User: The target is pancreas/duodenum homeobox protein 1.

Target sequence: MQAPDTNTFAALFERETLDRIFPADRADRFFEALLGDPEEGAYDIRLRYNSFQNGQLLFDLELHQRPKKCLACNLTYGLPTVFARHPIINVQEVVDQIGRLLEGRGHCKGWTLGATQERSRKLHIVPLIIDWEA

Starting nanobody, numbered sequentially like the target: QVQLQESGGGLVQAGGSLRLSCAAAGRTDSIDYMGWFRQAPGKEREFVGTMFWESGVTYYADSVKGRFIISRDNAKNTVYLQMNSLKPEDTAVYYCAAAEFIPGSRSIKMYWGQGTQVTVSS

Predicted complex (target, then binder):
């Protein structure tokens, strides 16, 4: 069995596939539960593939600033611990669906969320790190 | 099975400060976040701010960002709302809220206090 590489995984993890795994309405439901109104939320959340390296599949939970909101005004650096156990974000379900897409190419040994990274004023990411065994 | 008691409300002049407290009792180990809502006369109840209990992450309504600060005292199961630079538009009944995540069901149970009046005069 050949070890998969970043290009092989990129072909499996197209944007539309990942949007089915993590639909945009999860952010709305998260903010409705938290704030009482989904329109009060400062960002959208999108799942995107990053890379495969050192036996780990890396994905990004991208926090995209909404129009007329301030992403930088939010304390996104604490979100990894919030998201990891949040019933609406439901990271375990995301990991399970990713594993089903890769059935026959290895298996997931576990996952964690990494520290929030600021990519720009309008984009923060929370890394999703999946330990993978081919 | 969580009881919340607000305190610290009162009358204050515009530009002044006030600190609200909310003490939680009962099954407090089930609380996932606590926060504040307010209701002005003739208006719907609106979000003010919240703090996730384990992480300390806070969120604020745009109208209060930079002026209101949520903090906590874990030993007393108490959350505070420090309100600075108060404006007449901040006049409202302030309600403490606590939330419990319901495992496996994608739902959240909310608990509410009885409210404390804050009046900001010009």
């Amino acid at each position: 069995m050949q070890a998969p590489d970043t290009n092989t995984f990129a072909a499996l993890f197209e944007r539309e596939t990942l949007d089915r795994i993590f639909p945009a309405d999860r952010a709305d439901r998260f903010f409705e539960a938290l704030l009482g109104d989904p329109e009060e939320g400062a960002y959208d959340i999108r799942l995107r593939y990053n890379s495969f390296q050192n036996g780990q599949l890396l994905f990004d939970l991208e926090l995209h600033q909404r129009p007329k909101k301030c992403l930088a005004c939010n304390l996104t650096y604490g979100l990894p611990t919030v998201f990891a156990r949040h019933p609406i974000i439901n990271v375990q379900e995301v990991v399970d669906q990713i594993g089903r897409l890769l059935e026959g190419r290895g298996h997931c040994k576990g996952w964690t969320l990494g520290a929030t990274q600021e990519r720009s004023r309008k984009l923060h990411i929370v890394p999703l790190i999946i330990d993978w065994e081919a | 099975q969580v009881q919340l008691q607000e305190s610290g409300g009162g009358l204050v002049q515009a530009g002044g400060s006030l600190r609200l407290s909310c003490a939680a009792a009962g099954r407090t180990d089930s609380i996932d976040y606590m926060g504040w809502f307010r209701q002005a006369p003739g208006k719907e109840r609106e979000f003010v701010g919240t703090m996730f209990w384990e992480s300390g992450v806070t969120y604020y309504a745009d109208s209060v960002k930079g002026r209101f600060i949520i903090s906590r005292d874990n030993a007393k199961n108490t959350v505070y709302l420090q309100m600075n630079s108060l404006k007449p538009e901040d006049t409202a009944v302030y309600y403490c809220a606590a939330a419990e995540f319901i495992p496996g069901s994608r739902s959240i149970k909310m608990y509410w206090g009885q409210g404390t009046q804050v009046t900001v005069s010009s």

All structures and binding outcomes here are computed, not measured. What does E54P do in the binder's CDR2?

Reply: The predicted effect is negative. Glu54 forms a salt bridge with target Arg85, and with proline the model cannot place the binder reliably. Proline removes the charge and constrains the backbone, and either could matter. The starting design remains the template.

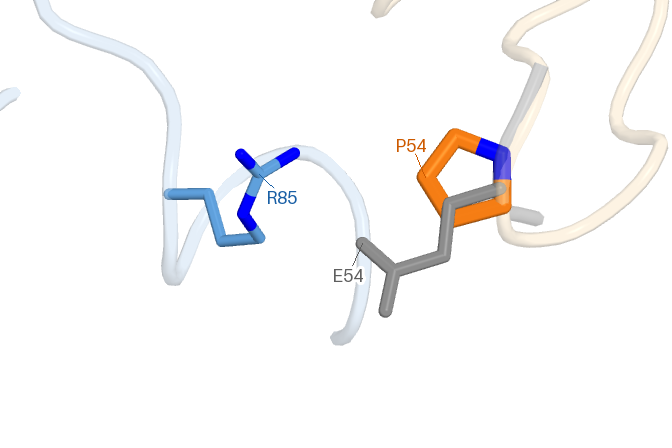
E54P beside target Arg85, with the old side chain gray, the new one orange and target residues blue. Throughout, dashed lines are the polar contacts of just the one model drawn; the text goes by what most predictions agree on, which may be fewer bonds.

User: What about Y59N/R106D?

Reply: Predicted affinity falls sharply, and no dependable complex emerges. In CDR2, Tyr59 rests against target Leu34 and Asn74 and hydrogen-bonds to Tyr43. In CDR3, Arg106 pairs with target Glu93, despite nearby Arg26 and Arg29. Losing the ring or reversing the charge could be responsible.

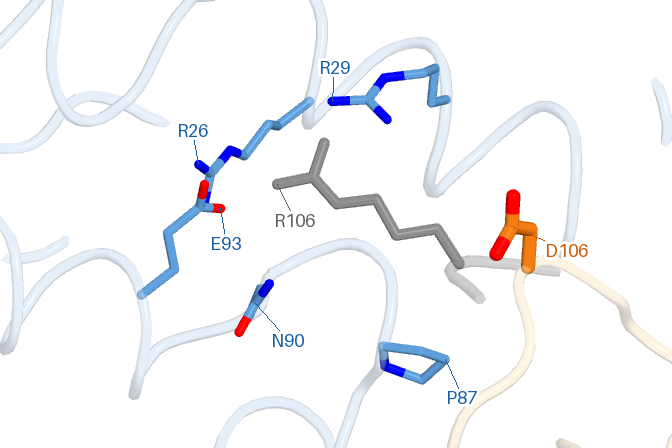
R106D overlaid on the earlier pose, near target Arg26, Arg29 and Glu93.

User: And Y59W?

Reply: It ranks far higher and becomes the template. Trp59 gives up the hydrogen bond but lies against target Phe30, Leu34, Leu79 and Val82. The larger ring probably covers this hydrophobic patch more fully than tyrosine does.

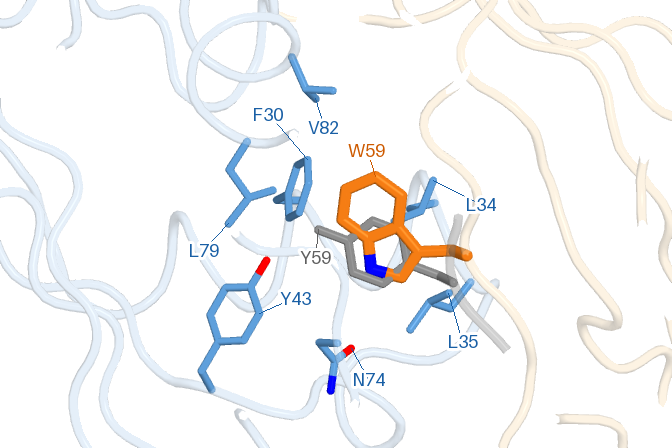
Y59W among target Phe30, Leu34, Tyr43, Leu79 and Val82.

User: How does A99D fare in CDR3?

Reply: It is computed to be strongly unfavorable. Ala99 has no consistent contact with the target, yet aspartate leaves the binding mode uncertain. Contacts do not explain this; a charge may be hard to accommodate at the loop's base.

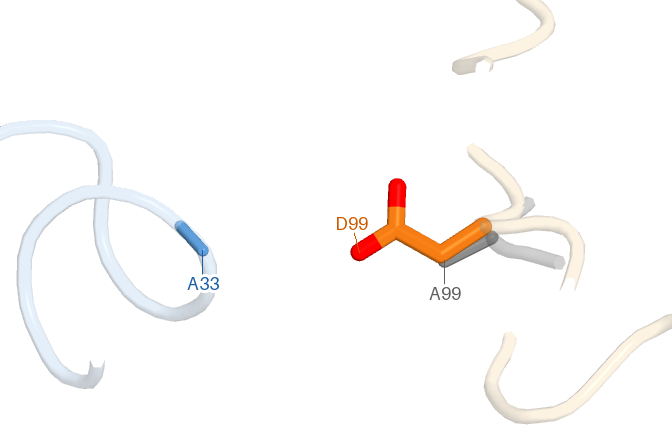
A99D overlaid on the earlier pose, near target Ala33.

User: What happens with R106L?

Reply: The design is much less likely to bind, by the model. Leucine leans on target Asn90 but cannot replace the salt bridge to Glu93, which suggests that charge matters more here than nonpolar bulk.

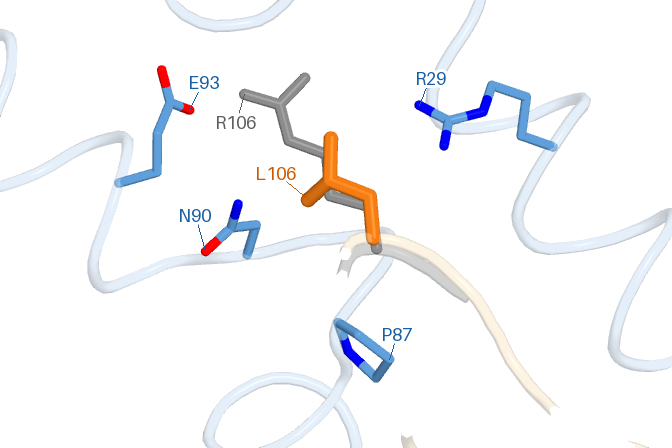
R106L with target Arg29, Pro87, Asn90 and Glu93.

User: And I102L/M110R, both in CDR3?

Reply: Predicted affinity rises, and both substitutions join the template. Neither old residue holds a stable contact. Leu102 only grazes target Pro87, while Arg110 donates a hydrogen bond to the backbone of target Ala33. That bond is a plausible contributor, but this step does not separate the two substitutions.

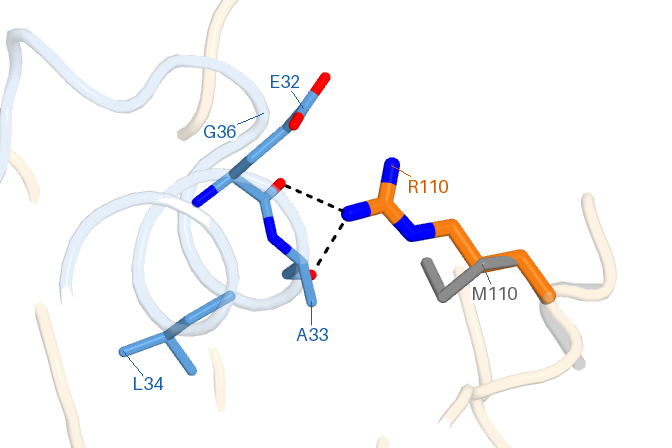
M110R with target Glu32, Ala33, Leu34 and Gly36.

User: What does L102Y do?

Reply: The predicted effect is strongly negative. Tyrosine, like leucine, only brushes target Pro87, so the contacts leave the drop unexplained.

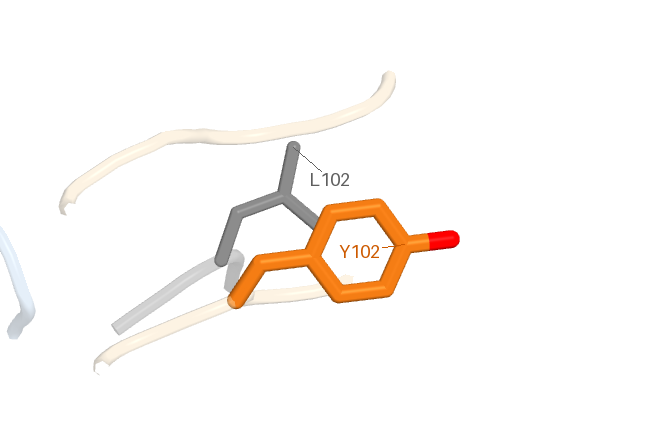
L102Y, with no target residue close enough to draw.

User: How about F101W/S107W in CDR3?

Reply: This pair ranks far lower, with no reliable placement on the target. Phe101 sits against target Arg85, His86 and Pro87, while Ser107 skims Pro87 and Ile88. Two tryptophans may crowd this stretch, though neither can be blamed individually.

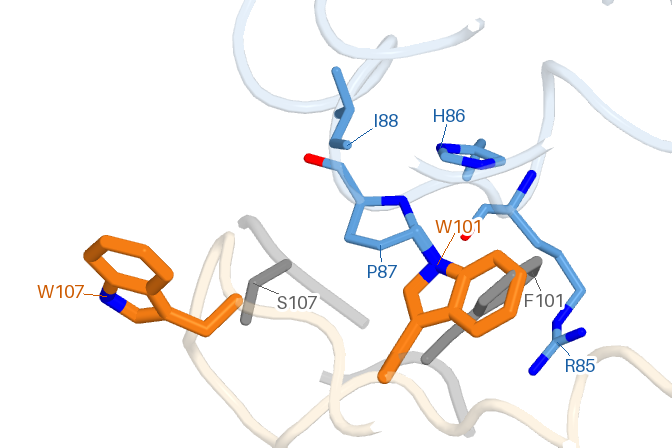
F101W/S107W with target Arg85, His86, Pro87 and Ile88.

User: What comes of D32S/R110Y?

Reply: Predicted affinity falls steeply, and the complex becomes uncertain. Asp32 in CDR1 forms a salt bridge to target Arg85, which neutral serine cannot do. Tyrosine may also fail to reproduce Arg110's bond to the backbone of target Ala33.

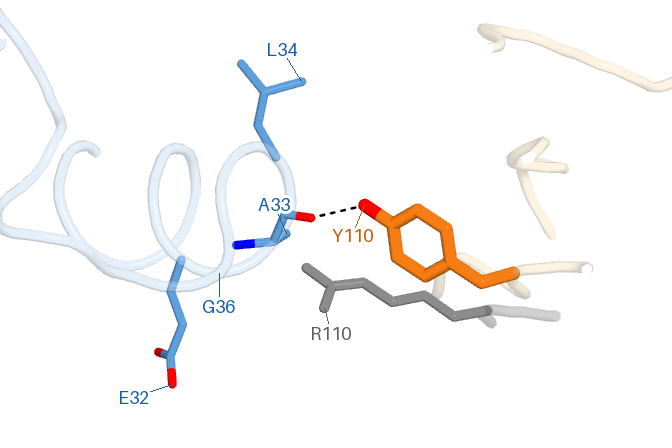
R110Y near target Glu32, Ala33, Leu34 and Gly36.

User: And T50M/S107D?

Reply: The ranking is essentially unchanged, so the template stays. In CDR2, Met50 settles against target Leu34, which threonine hardly reaches. Asp107, like serine, only skims target Pro87 and Ile88. Both substitutions may be tolerated, or their effects may cancel.

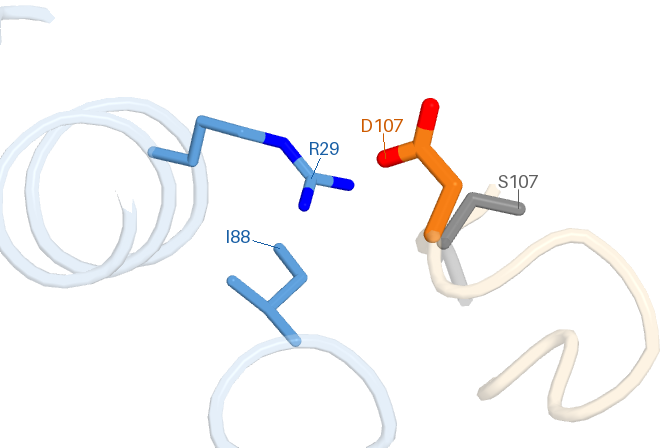
S107D near target Arg29 and Ile88.

User: What is the effect of Y33F/I108L?

Reply: It is computed to be highly unfavorable. Tyr33 in CDR1 hydrogen-bonds to the backbone of target Ala33, whereas phenylalanine, lacking the hydroxyl, makes only slight contact. In CDR3, Leu108 rests on that same alanine, as isoleucine does. The lost bond is the visible suspect, but leucine's different branching could also count.

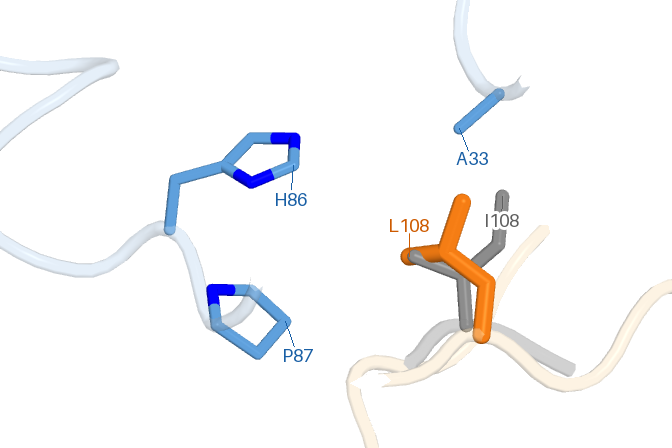
I108L with target Ala33, His86 and Pro87.

User: How does W59Y/R106S compare?

Reply: It ranks lower. Tyr59 keeps target Leu34 but loses tryptophan's reach to Leu79 and Val82. Ser106 trades the salt bridge with target Glu93 for a backbone hydrogen bond to Arg29 and a hydrogen bond to Asn90. These apparently do not repay the combined losses.

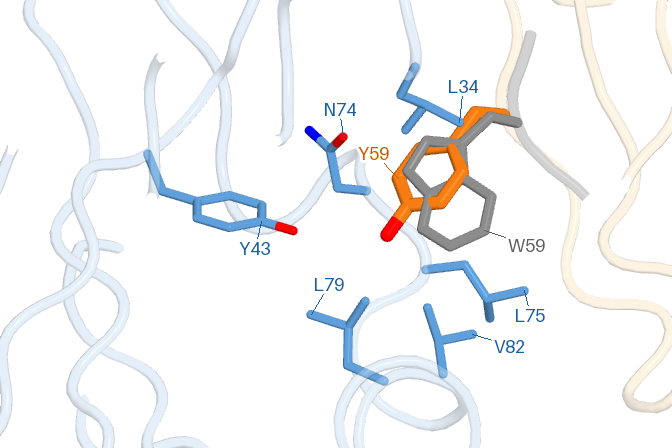
W59Y among target Leu34, Tyr43, Leu79 and Val82.

User: What about F52W/F101R?

Reply: By the model, binding becomes much less likely, and the nanobody docks differently. Phe52 in CDR2 lies against target Val82, but Trp52 meets target Gly114 and Ile129 instead. Arg101 retains none of phenylalanine's hold on target Arg85, His86 and Pro87. One or both original rings probably help set the binder's position.

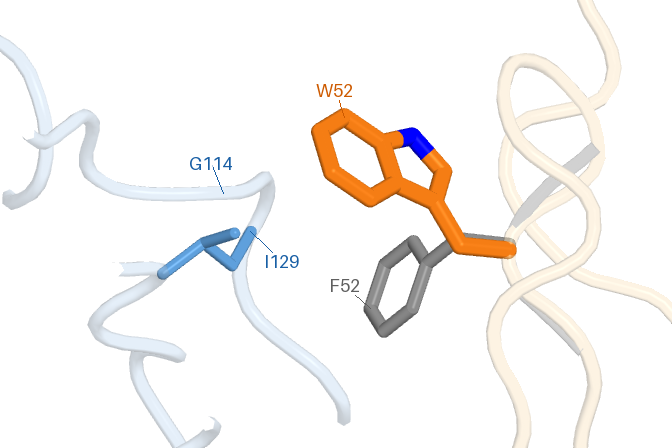
F52W near target Gly114 and Ile129, with the old binder overlaid on the new pose.

User: And I108F?

Reply: The predicted effect is negative by a wide margin. Phe108 keeps target Ala33 and adds Glu32. Binder Tyr33 and Phe101 also gain packing against target Ala33, and framework Phe37 against target Gly36. However, binder Asp32 loses its salt bridge to target Arg85, while binder Val57 and Trp59 lose target Gly78 and Leu79, respectively. The bulkier ring seems to shift the binder away from more valuable contacts.

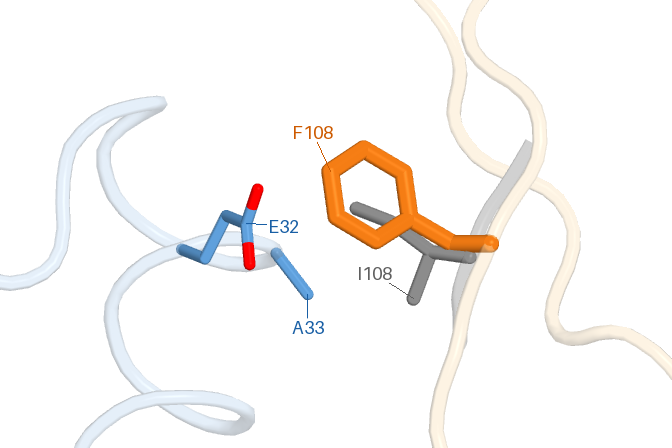
I108F near target Glu32 and Ala33, with the old binder overlaid on the new pose.

User: Where does F101T/R110H land?

Reply: It ranks far below the template, without a trustworthy binding mode. Threonine offers much less surface than phenylalanine to target Arg85, His86 and Pro87, and histidine may be too short to reach the backbone of target Ala33.

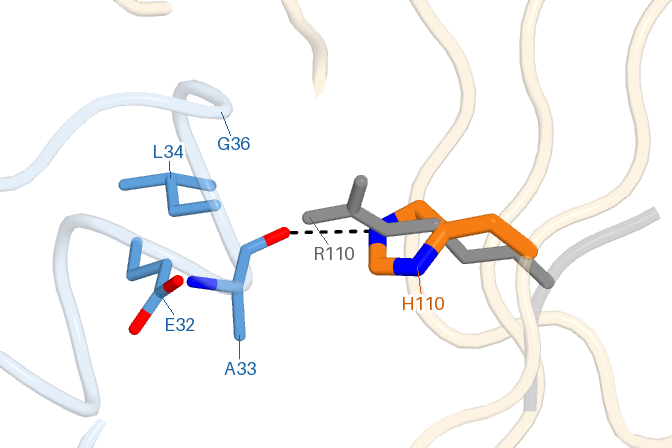
R110H beside target Glu32, Ala33, Leu34 and Gly36.

User: What does Y33W/F52P give?

Reply: This step is computed to be very unfavorable, and the model finds no convincing arrangement. It removes both the tyrosine that bonds to target Ala33 and the ring lying on target Val82. Proline might also distort CDR2.

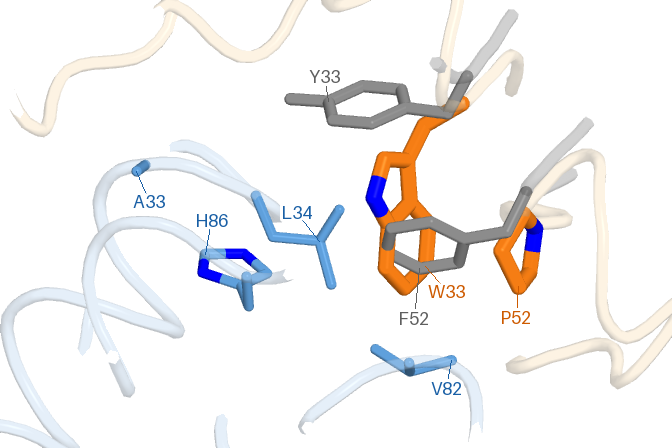
Y33W/F52P with target Ala33, Leu34, Val82 and His86.

User: And R106G?

Reply: Predicted affinity falls a long way. Glycine loses the salt bridge to target Glu93 and makes only glancing contact with Arg29, Pro87 and Ile88. Added flexibility may contribute, but the missing positive charge is common to every replacement tried here.

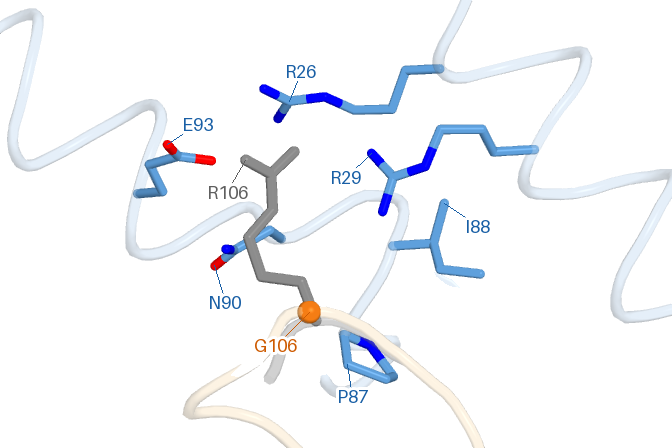
R106G with target Arg29, Pro87, Ile88 and Glu93.

User: Which design ranks highest overall?

Reply: The template carrying Y59W/I102L/M110R. It ranks far above the start, and its predicted interface is moderately confident.

Its sequence: QVQLQESGGGLVQAGGSLRLSCAAAGRTDSIDYMGWFRQAPGKEREFVGTMFWESGVTWYADSVKGRFIISRDNAKNTVYLQMNSLKPEDTAVYYCAAAEFLPGSRSIKRYWGQGTQVTVSS

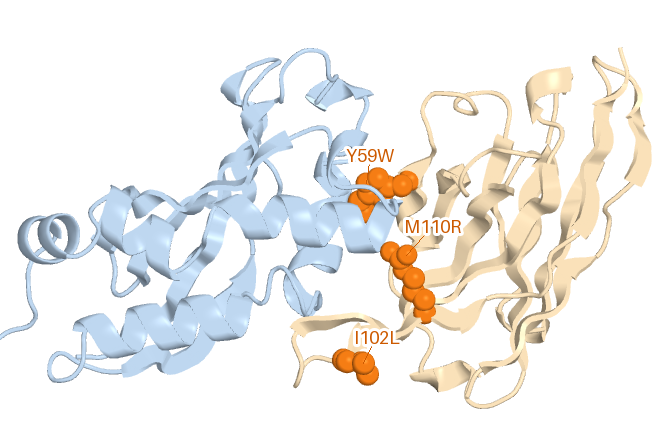
The whole final complex, with the target pale blue, the binder pale orange and the substituted side chains as orange spheres.

User: What does this target want from a binder?

Reply: The predictions favor hydrophobic packing supported by specific polar contacts. The clearest gain is tryptophan at binder position 59, covering target Leu34, Leu79 and Val82. Binder Phe52 also rests on Val82, framework Phe37 and Phe47 meet target Leu35, and binder Phe101 spans target Arg85 to Pro87.

They also favor acidic side chains at binder positions 32 and 54, facing target Arg85, and arginine at 106, facing target Glu93. Around target Ala33, the preferred design has the hydrogen-bond donors Tyr33 and Arg110, plus the aliphatic Ile108. Support for positions 32, 33, 52, 101 and 110 comes only from paired substitutions, and the framework positions are untested.

The predictions argue against giving up the salt bridges, placing proline in CDR2 or aspartate at 99, and introducing aromatic rings at 102 or 108. Extra contacts alone do not raise predicted affinity, especially when they displace existing ones.